Notebook: changes to a minibinder for a DUF3168 domain-containing protein

The target is a DUF3168 domain-containing protein from Micromonosporaceae bacterium.

Target sequence: MARATIIERMISKGQLVPYLFAQDAVADAQTAVAMNIMETTATTSTLPVTEYVIPWDFEVVGISIVSSEARTAGTLTVDATIDGTVTGLQAILDATNTIRDTGIQVRGSDVALAGARIGVKLTTASWTPVTGDIAVVVYAIVSLENI

Starting binder, the first reference: HSAKEELKQLARYHQQLSVEFFRLLAKMKRDGGNYSDEEVERLEQLDNMMEETARQMMELAQDPQ

In silico complex, binder last:
């Protein structure tokens, strides 16, 4: 493949970027609560903000959750959001997936323009234990066309 | 390391690669296609490493391999 064609294909493909969120000691009785952005460089778990502002066009394509403790009862649901609106892309801790789960979205479903925001909303229903910490990652393909 | 700490490390690595990748791509676009074989090779390497790093993050939320 010619060098110019390789670079054009990389630009057209876009780049997969992870966006991270966390909550420590996840409480029960949360209903669509915006999760804080995960702090990646310090010992604290989160920043006091709930959304990433994305400077390029993007598409949300995946979500993952891991917990420090396995579920003993109830459900814990995380929904990816764009501009605060749930996308239908979610991960769920339940009787089958007690400590980790992933979700993949159909391409073309969750496309947004530069300046839109990525977030996560958390719902717990009869959830135990309330001592576990969770990490959630939303995966987006960001456009390289305007670099 | 816990899964959260592993995610933090992978995220930092992805960010380091991303800074170099976007800087290099911007330079190559500014130079109007006058770029070396070394620059093309490095850009491809960074692209592959970023994709692999994001894939490793997803794998932490899947069954152990």
């Amino acid at each position: 493949m010619a060098r110019a064609t390789i670079i054009e294909r990389m630009i057209s493909k876009g780049q997969l970027v992870p966006y991270l969120f966390a909550q420590d000691a996840v409480a029960d009785a949360q209903t669509a609560v915006a999760m804080n952005i995960m702090e990646t460089t310090a010992t604290t778990s989160t920043l006091p903000v709930t959304e990433y502002v994305i400077p390029w066009d993007f598409e949300v394509v995946g979500i993952s959750i891991v917990s420090s403790e396995a579920r003993t009862a109830g459900t814990l649901t995380v929904d990816a959001t764009i501009d605060g609106t749930v996308t239908g892309l979610q991960a769920i801790l339940d009787a089958t997936n007690t400590i980790r789960d992933t979700g993949i979205q159909v391409r073309g479903s969750d496309v947004a323009l530069a300046g839109a925001r990525i977030g996560v909303k958390l719902t717990t229903a009869s959830w135990t234990p309330v001592t576990g910490d969770i990490a959630v990652v939303v995966y987006a393909i960001v456009s390289l066309e305007n670099i | 390391h816990s899964a959260k700490e592993e995610l933090k490390q992978l995220a930092r690595y992805h960010q380091q690669l991303s800074v170099e990748f976007f800087r290099l791509l911007a330079k190559m676009k500014r130079d109007g296609g006058n770029y070396s074989d070394e620059e093309v090779e490095r850009l491809e390497q960074l692209d592959n490493m970023m994709e692999e790093t994001a894939r490793q993050m997803m794998e932490l939320a899947q069954d152990p391999q």

Structures and outcomes here are all computed, not measured: each binding effect is a prediction, made by scoring an interface that was itself generated by a model.

Trial 1. The changes are L43->S and L60->V, both on the binder's helix 2. In the reference, L43 packs against the target's M10, while L60 only grazes V66 and R100. Together, L43->S and L60->V are expected to weaken binding, so the reference stands. S43 makes only light contact with I7 and M10, and V60 has no lasting contact. On helix 1, F21 and L25 both lose L144, and L25 also loses I11, though F21 picks up Q15. A likely reason is that serine is too small and polar to replace leucine beside M10, but the pair was not separated.

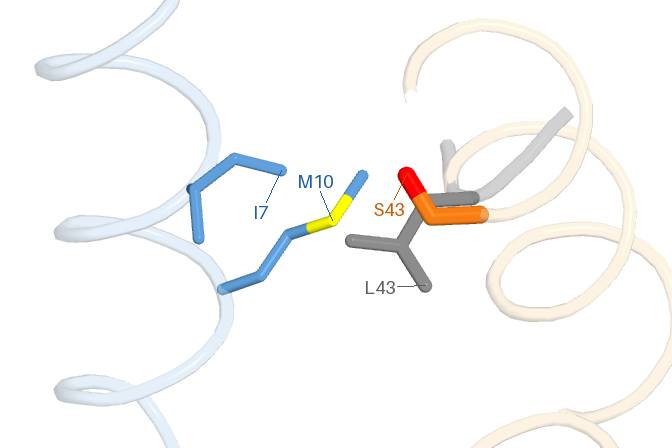
Close-up of L43S from trial 1, old side chain gray and new one orange, with target residues I7 and M10 in blue. Dashes in these pictures mark polar contacts in a single prediction; the text goes by what most predictions agree on, which may be fewer bonds.

Trial 2. The changes are A11->S on helix 1 and D37->S at the start of helix 2. A11 packs against the target's L20, and D37 forms a salt bridge with its R3. Judged against the reference, the double variant's predicted hold on the target is looser, and neither change is kept. S11 still packs on L20, but S37 merely brushes R3. L25 gains a contact with I7. The lost charge pairing at R3 probably contributes, since serine carries no charge; how much S11 matters is left open.

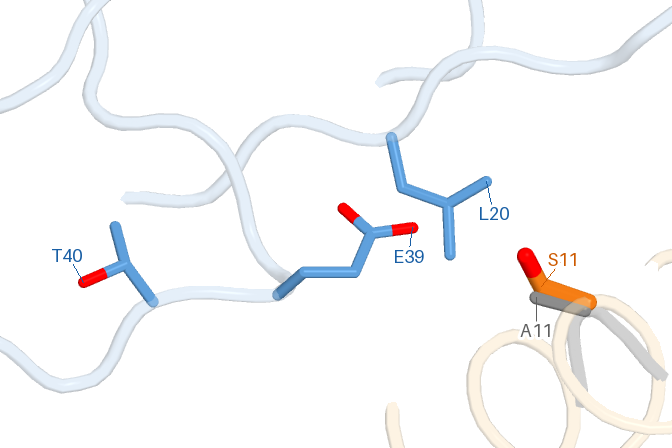
Close-up of A11S from trial 2, with target residues L20, E39 and T40 drawn.

Trial 3. The single change is M57->Q, on helix 2. M57 sits in a largely nonpolar patch of the target, packing on P18, L20, V137 and Y139. The thing to know about M57->Q is that it is predicted to weaken the interaction with the target, and by a large margin. The reference is unchanged. Q57 keeps only P18. Elsewhere L25 loses I11, M58 loses T102 and A61 loses S64. The likely reason is polarity: glutamine is about as long as methionine but less at home among nonpolar side chains.

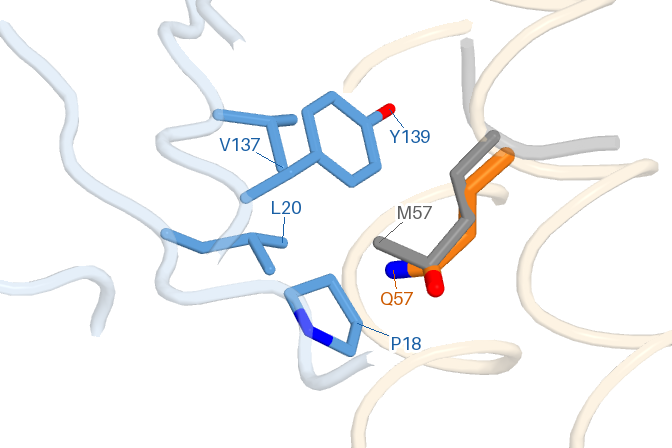
Close-up of M57Q from trial 3, with target residues P18, L20, V137 and Y139 drawn.

Trial 4. The change is A3->P, near the start of helix 1, where A3 packs on the target's V66. By prediction, A3->P is a loss for binding, a plain one, and alanine stays in the reference. P3 still packs on V66, so the local contact survives. The only recorded loss is farther along the helix, where L25 no longer packs on I11. The contacts do not really explain the result.

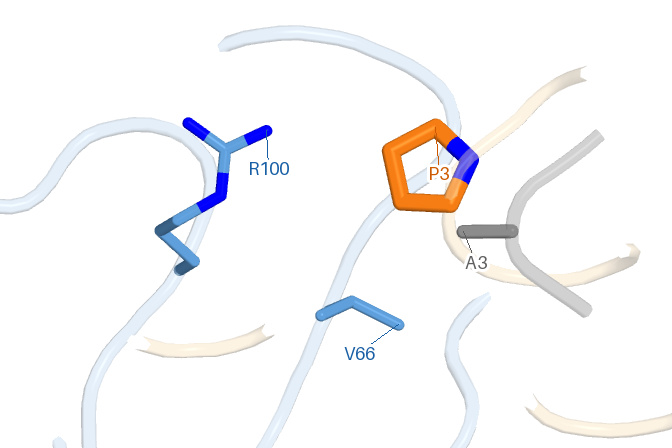
Close-up of A3P from trial 4, with target residues V66 and R100 drawn.

Trial 5. The change is A61->G, late in helix 2. A61 packs its small side chain on the target's S64. A61->G is expected to weaken binding severely, and the reference keeps A61. G61 lies near S64, I65, R100, D101 and T102 but touches them all only lightly. L25 loses I11 and M58 loses T102, while the target's Q15 and T40 now hydrogen-bond to each other. Glycine has no side chain beyond a hydrogen, so the loss of even alanine's small methyl group may matter here.

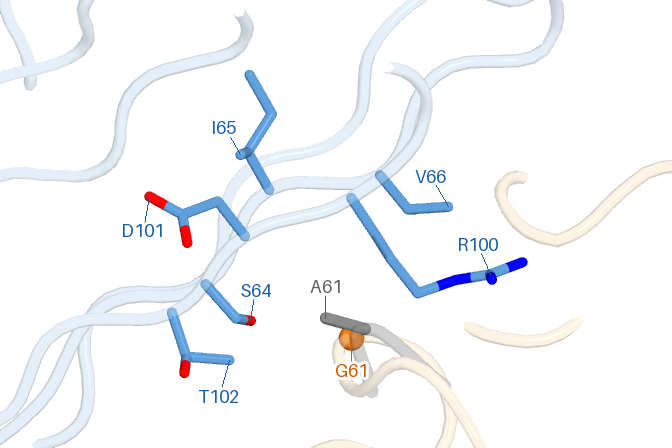
Close-up of A61G from trial 5, with target residues S64, I65, V66, R100, D101 and T102 drawn.

Trial 6. Four changes go in together: K4->I, F22->M and L25->E on helix 1, and E51->D on helix 2. K4 forms a salt bridge with the target's D24, hydrogen-bonds to S45 and packs on M38. F22 packs on L144 and I147, L25 on I11 and L144, and E51 lightly touches K13. Judged against the reference, the quadruple variant's predicted hold is far looser, and none of the four is carried forward. The modelled complex is too uncertain for its new contacts to be read. Placing a charged glutamate where L25 met nonpolar residues is a plausible cause, but the blame cannot be divided among the four.

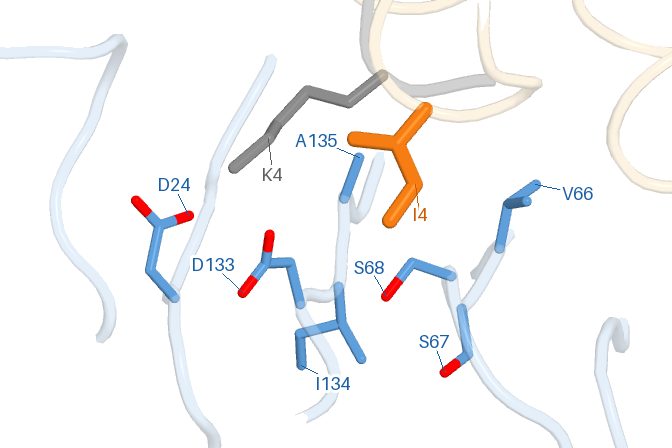
Close-up of K4I from trial 6, with target residues D24, V66, S67, S68, D133, I134 and A135 drawn.

Trial 7. The change is F21->L, on helix 1, where F21 packs on the target's L144. The thing to know about F21->L is that it is predicted to weaken the interaction with the target greatly. The reference keeps phenylalanine. L21 packs on Q15 instead of L144, and L25 loses both I11 and L144. The side chain of Y35 gains hydrogen bonds to the backbone of R3 and A4, which evidently do not compensate in the prediction. Leucine is smaller and has no aromatic ring, so it probably fills this site less well.

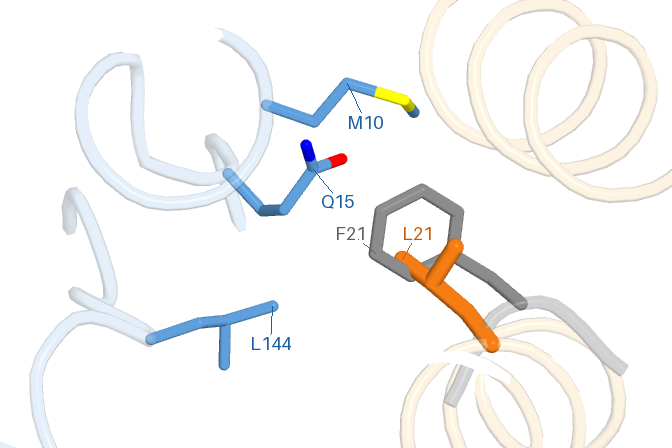
Close-up of F21L from trial 7, with target residues M10, Q15 and L144 drawn.

Trial 8. The changes are L43->I and M57->K, both on helix 2. L43 packs on the target's M10, and M57 on P18, L20, V137 and Y139. The combination is predicted to be a heavy loss for binding, and the reference stays put. No dependable arrangement of the two new side chains emerges from the model. Lysine's positive charge is a poor match for the mostly nonpolar surroundings of position 57, which may be the main problem, though I43 was not tested by itself.

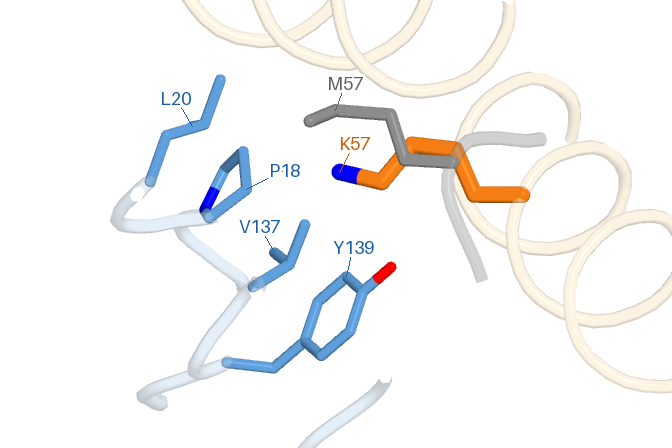
Close-up of M57K from trial 8, with target residues P18, L20, V137 and Y139 drawn.

Trial 9. The changes are D37->P and M58->Q, at the beginning and in the later part of helix 2. D37 forms a salt bridge with the target's R3. M58 packs on T102 and Y139, and its backbone hydrogen-bonds to Y139. The two changes together are expected to weaken binding by a wide margin, so both original residues remain. The predicted pose is too unsure to show what replaces the old contacts. Proline cannot carry aspartate's charge, which offers one possible reason; the share due to Q58 is unknown.

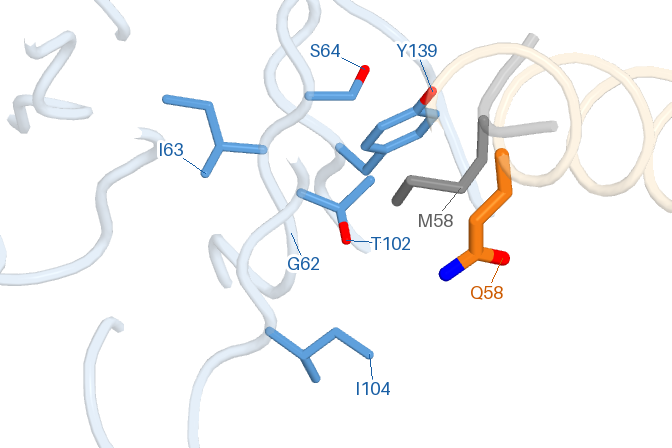
Close-up of M58Q from trial 9, with target residues G62, I63, S64, T102, I104 and Y139 drawn.

Trial 10. The change is M58->F, at the same helix 2 position, where M58 packs on the target's T102 and Y139 and makes a backbone hydrogen bond to Y139. Judged against the reference, the M58->F variant's predicted hold on the target is firmer. It becomes the new reference. F58 keeps both packing contacts and the backbone hydrogen bond, and adds I104. The broad, nonpolar aromatic ring probably covers this patch better than methionine does.

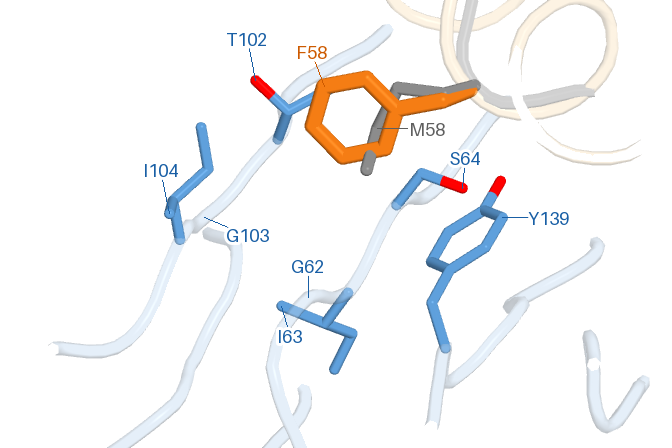
Close-up of M58F from trial 10, with target residues G62, I63, S64, T102, G103, I104 and Y139 drawn.

Trial 11. The change is A54->R, midway along helix 2, where A54 packs on the target's L16. The thing to know about A54->R is that it is predicted to weaken the interaction with the target strongly. The reference keeps A54 along with F58. R54 still packs on L16, and its side chain adds hydrogen bonds to Q15 and to the backbone of L16. But A3 loses V66, K4 loses M38 and H14 loses its hydrogen bond to the backbone of L16. Arginine's much greater size may disturb neighboring contacts more than its new bonds repay.

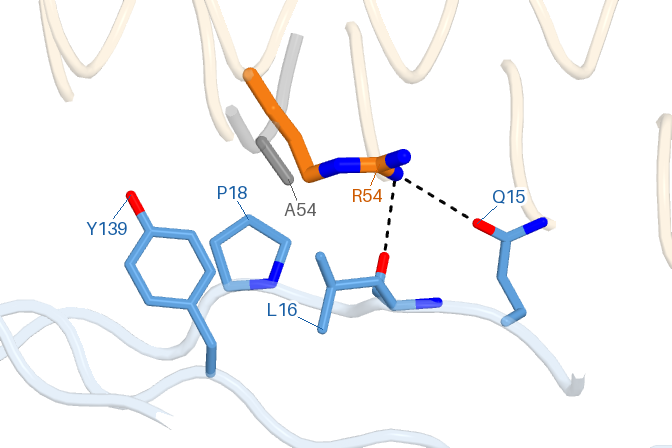
Close-up of A54R from trial 11, with target residues Q15, L16, P18 and Y139 drawn.

Trial 12. The changes are A11->Q on helix 1 and M57->Q on helix 2. In the current reference, A11 packs on the target's L20, and M57 on P18, L20 and V137. As a pair, A11->Q and M57->Q are predicted to be a gain for binding, and both enter the reference. The side chain of Q11 hydrogen-bonds to the backbone of P18 and packs on P18, L20 and T40. Q57 packs on P18, and its backbone hydrogen-bonds to Y139; A54 also gains P18. The longer, polar Q11 may make up for what M57 gave, but the pair was tested only together, and on a background that now contains F58.

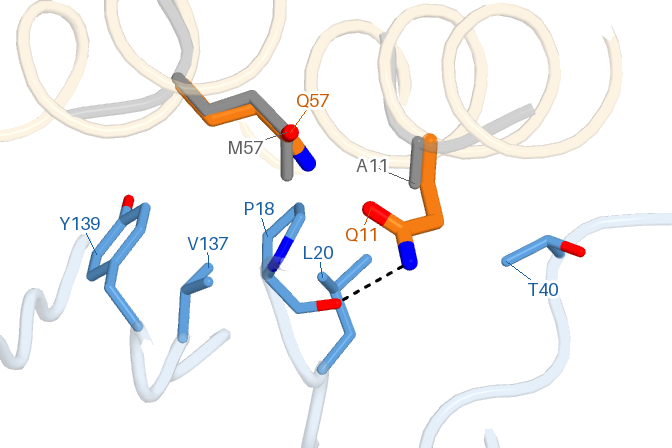
Close-up of M57Q and A11Q from trial 12, with target residues P18, L20, T40, V137 and Y139 drawn.

Trial 13. The changes are K29->I, near the end of helix 1, and A54->L on helix 2. The side chain of K29 hydrogen-bonds to the backbone of the target's E145 and I147 and packs on I147; A54 packs on L16 and P18. This pair is expected to weaken binding by a large amount, and the reference is unchanged. I29 packs on I7 instead, while L54 holds the same two residues as A54. F21 and F22 gain Q15 and V40 gains I6, but F21 loses L144 and H14 loses both V17 and its hydrogen bond to L16. Isoleucine cannot replace lysine's hydrogen bonds, a likely part of the cause.

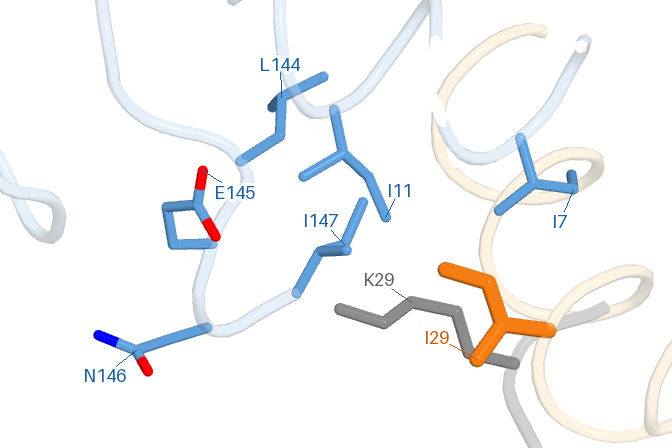
Close-up of K29I from trial 13, with target residues I7, I11, L144, E145, N146 and I147 drawn.

Trial 14. Four changes arrive at once: K4->P, L7->M and F22->L on helix 1, and Q65->N at the binder's end. K4 has a salt bridge with the target's D24 and packs on M38 and A135; L7 packs on V137, and F22 on L144 and I147. Q65 has no steady contact. Judged against the reference, the quadruple variant's predicted hold is firmer, and all four changes are carried forward. P4 packs on V66, S67, S68 and I134, M7 on L20, V66, A135 and V137, and L22 on W56, L144 and I147. N65 still touches nothing steadily. Wider nonpolar packing may outweigh the lost salt bridge, but no single change can take the credit.

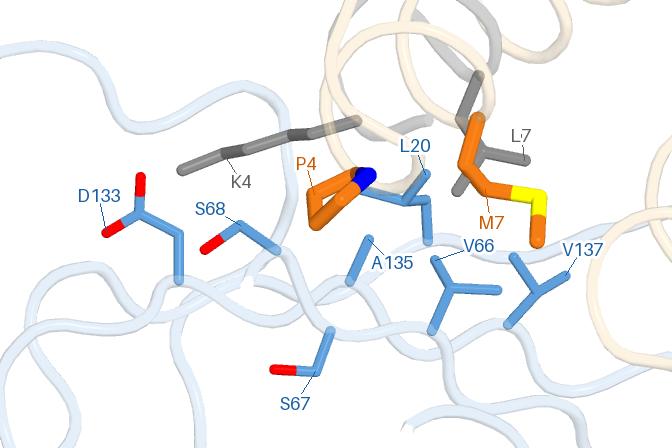
Close-up of K4P and L7M from trial 14, with target residues L20, V66, S67, S68, D133, A135 and V137 drawn.

Trial 15. The change is E51->D, on helix 2, where E51 has no steady contact with the target. The thing to know about E51->D is that it is predicted to leave the interaction with the target about as it was. The reference keeps glutamate. D51 grazes L16, and K29 loses its packing on I147. Both residues are negatively charged and neither engages the target much, which fits the small effect.

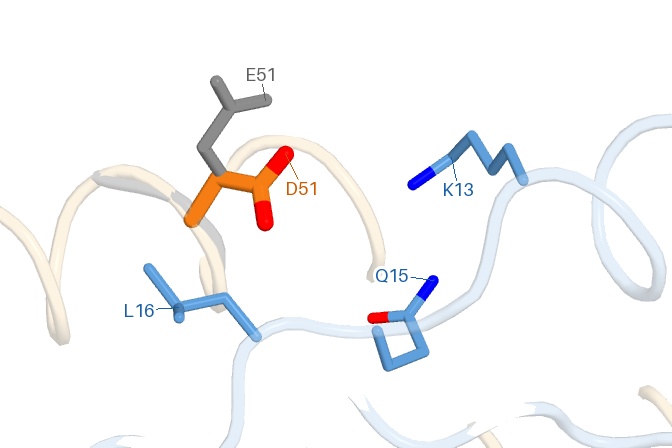
Close-up of E51D from trial 15, with target residues K13, Q15 and L16 drawn.

Trial 16. The change is V40->A, early in helix 2, where V40 packs on the target's I6. V40->A is predicted to be roughly binding-neutral, and valine stays in the reference. A40 still packs on I6. L43 also reaches I6 and E44 gains M10, while K29 loses I147. Alanine is smaller but still nonpolar, apparently enough for this contact.

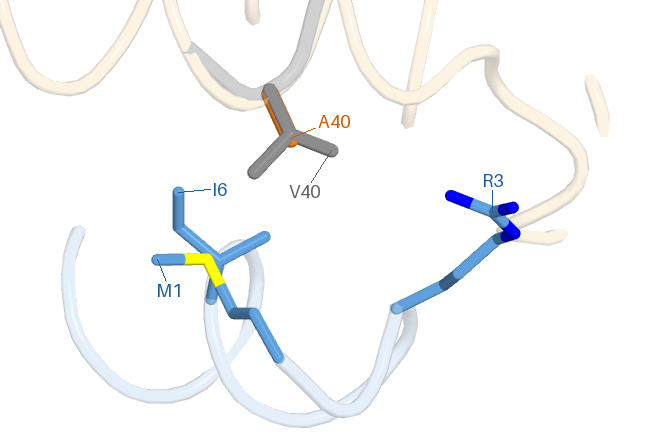
Close-up of V40A from trial 16, with target residues M1, R3 and I6 drawn.

The overall best is the design adopted in trial 14, predicted to bind far better than the start: HSAPEEMKQLQRYHQQLSVEFLRLLAKMKRDGGNYSDEEVERLEQLDNMMEETARQQFELAQDPN

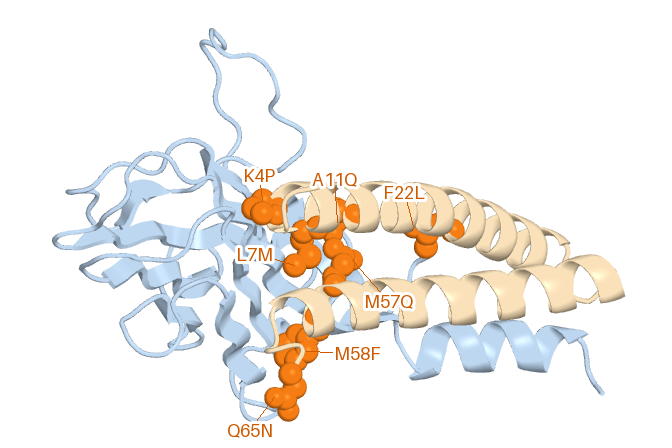
The whole final complex, target pale blue and binder pale orange, with side chains that differ from the start shown as orange spheres.

What this target wants from a binder, as far as the predictions go, is two helices that present mostly nonpolar side chains, with a few well-placed polar ones. The clearest single lesson is at position 58, where an aromatic residue facing the target's T102, I104 and Y139 is favored over methionine. Phenylalanine is also favored over leucine at 21, and alanine over glycine at 61, beside S64. Alanine is favored over proline at 3, for reasons the contacts leave unclear.

Position 54 appears to want a small residue near L16: arginine alone is disfavored, and leucine fared badly too, though alongside K29->I. Position 57 depends on its surroundings. Glutamine is disfavored there in the starting design but accepted together with Q11 once F58 is present, while lysine failed in a pair. At 11, a glutamine that can bond to the backbone of P18 looks useful, though it was never tested without Q57.

P4, M7 and L22 are favored as a group with N65, not individually. Keeping leucine at 43, aspartate at 37 and lysine at 29 is the cautious choice, since every set of changes that replaced one of them lost ground. Positions 40 and 51 tolerate the mild substitutions tried. Above all, the predictions advise against trading nonpolar contacts for charge, or small residues for bulky ones, merely because a new hydrogen bond appears.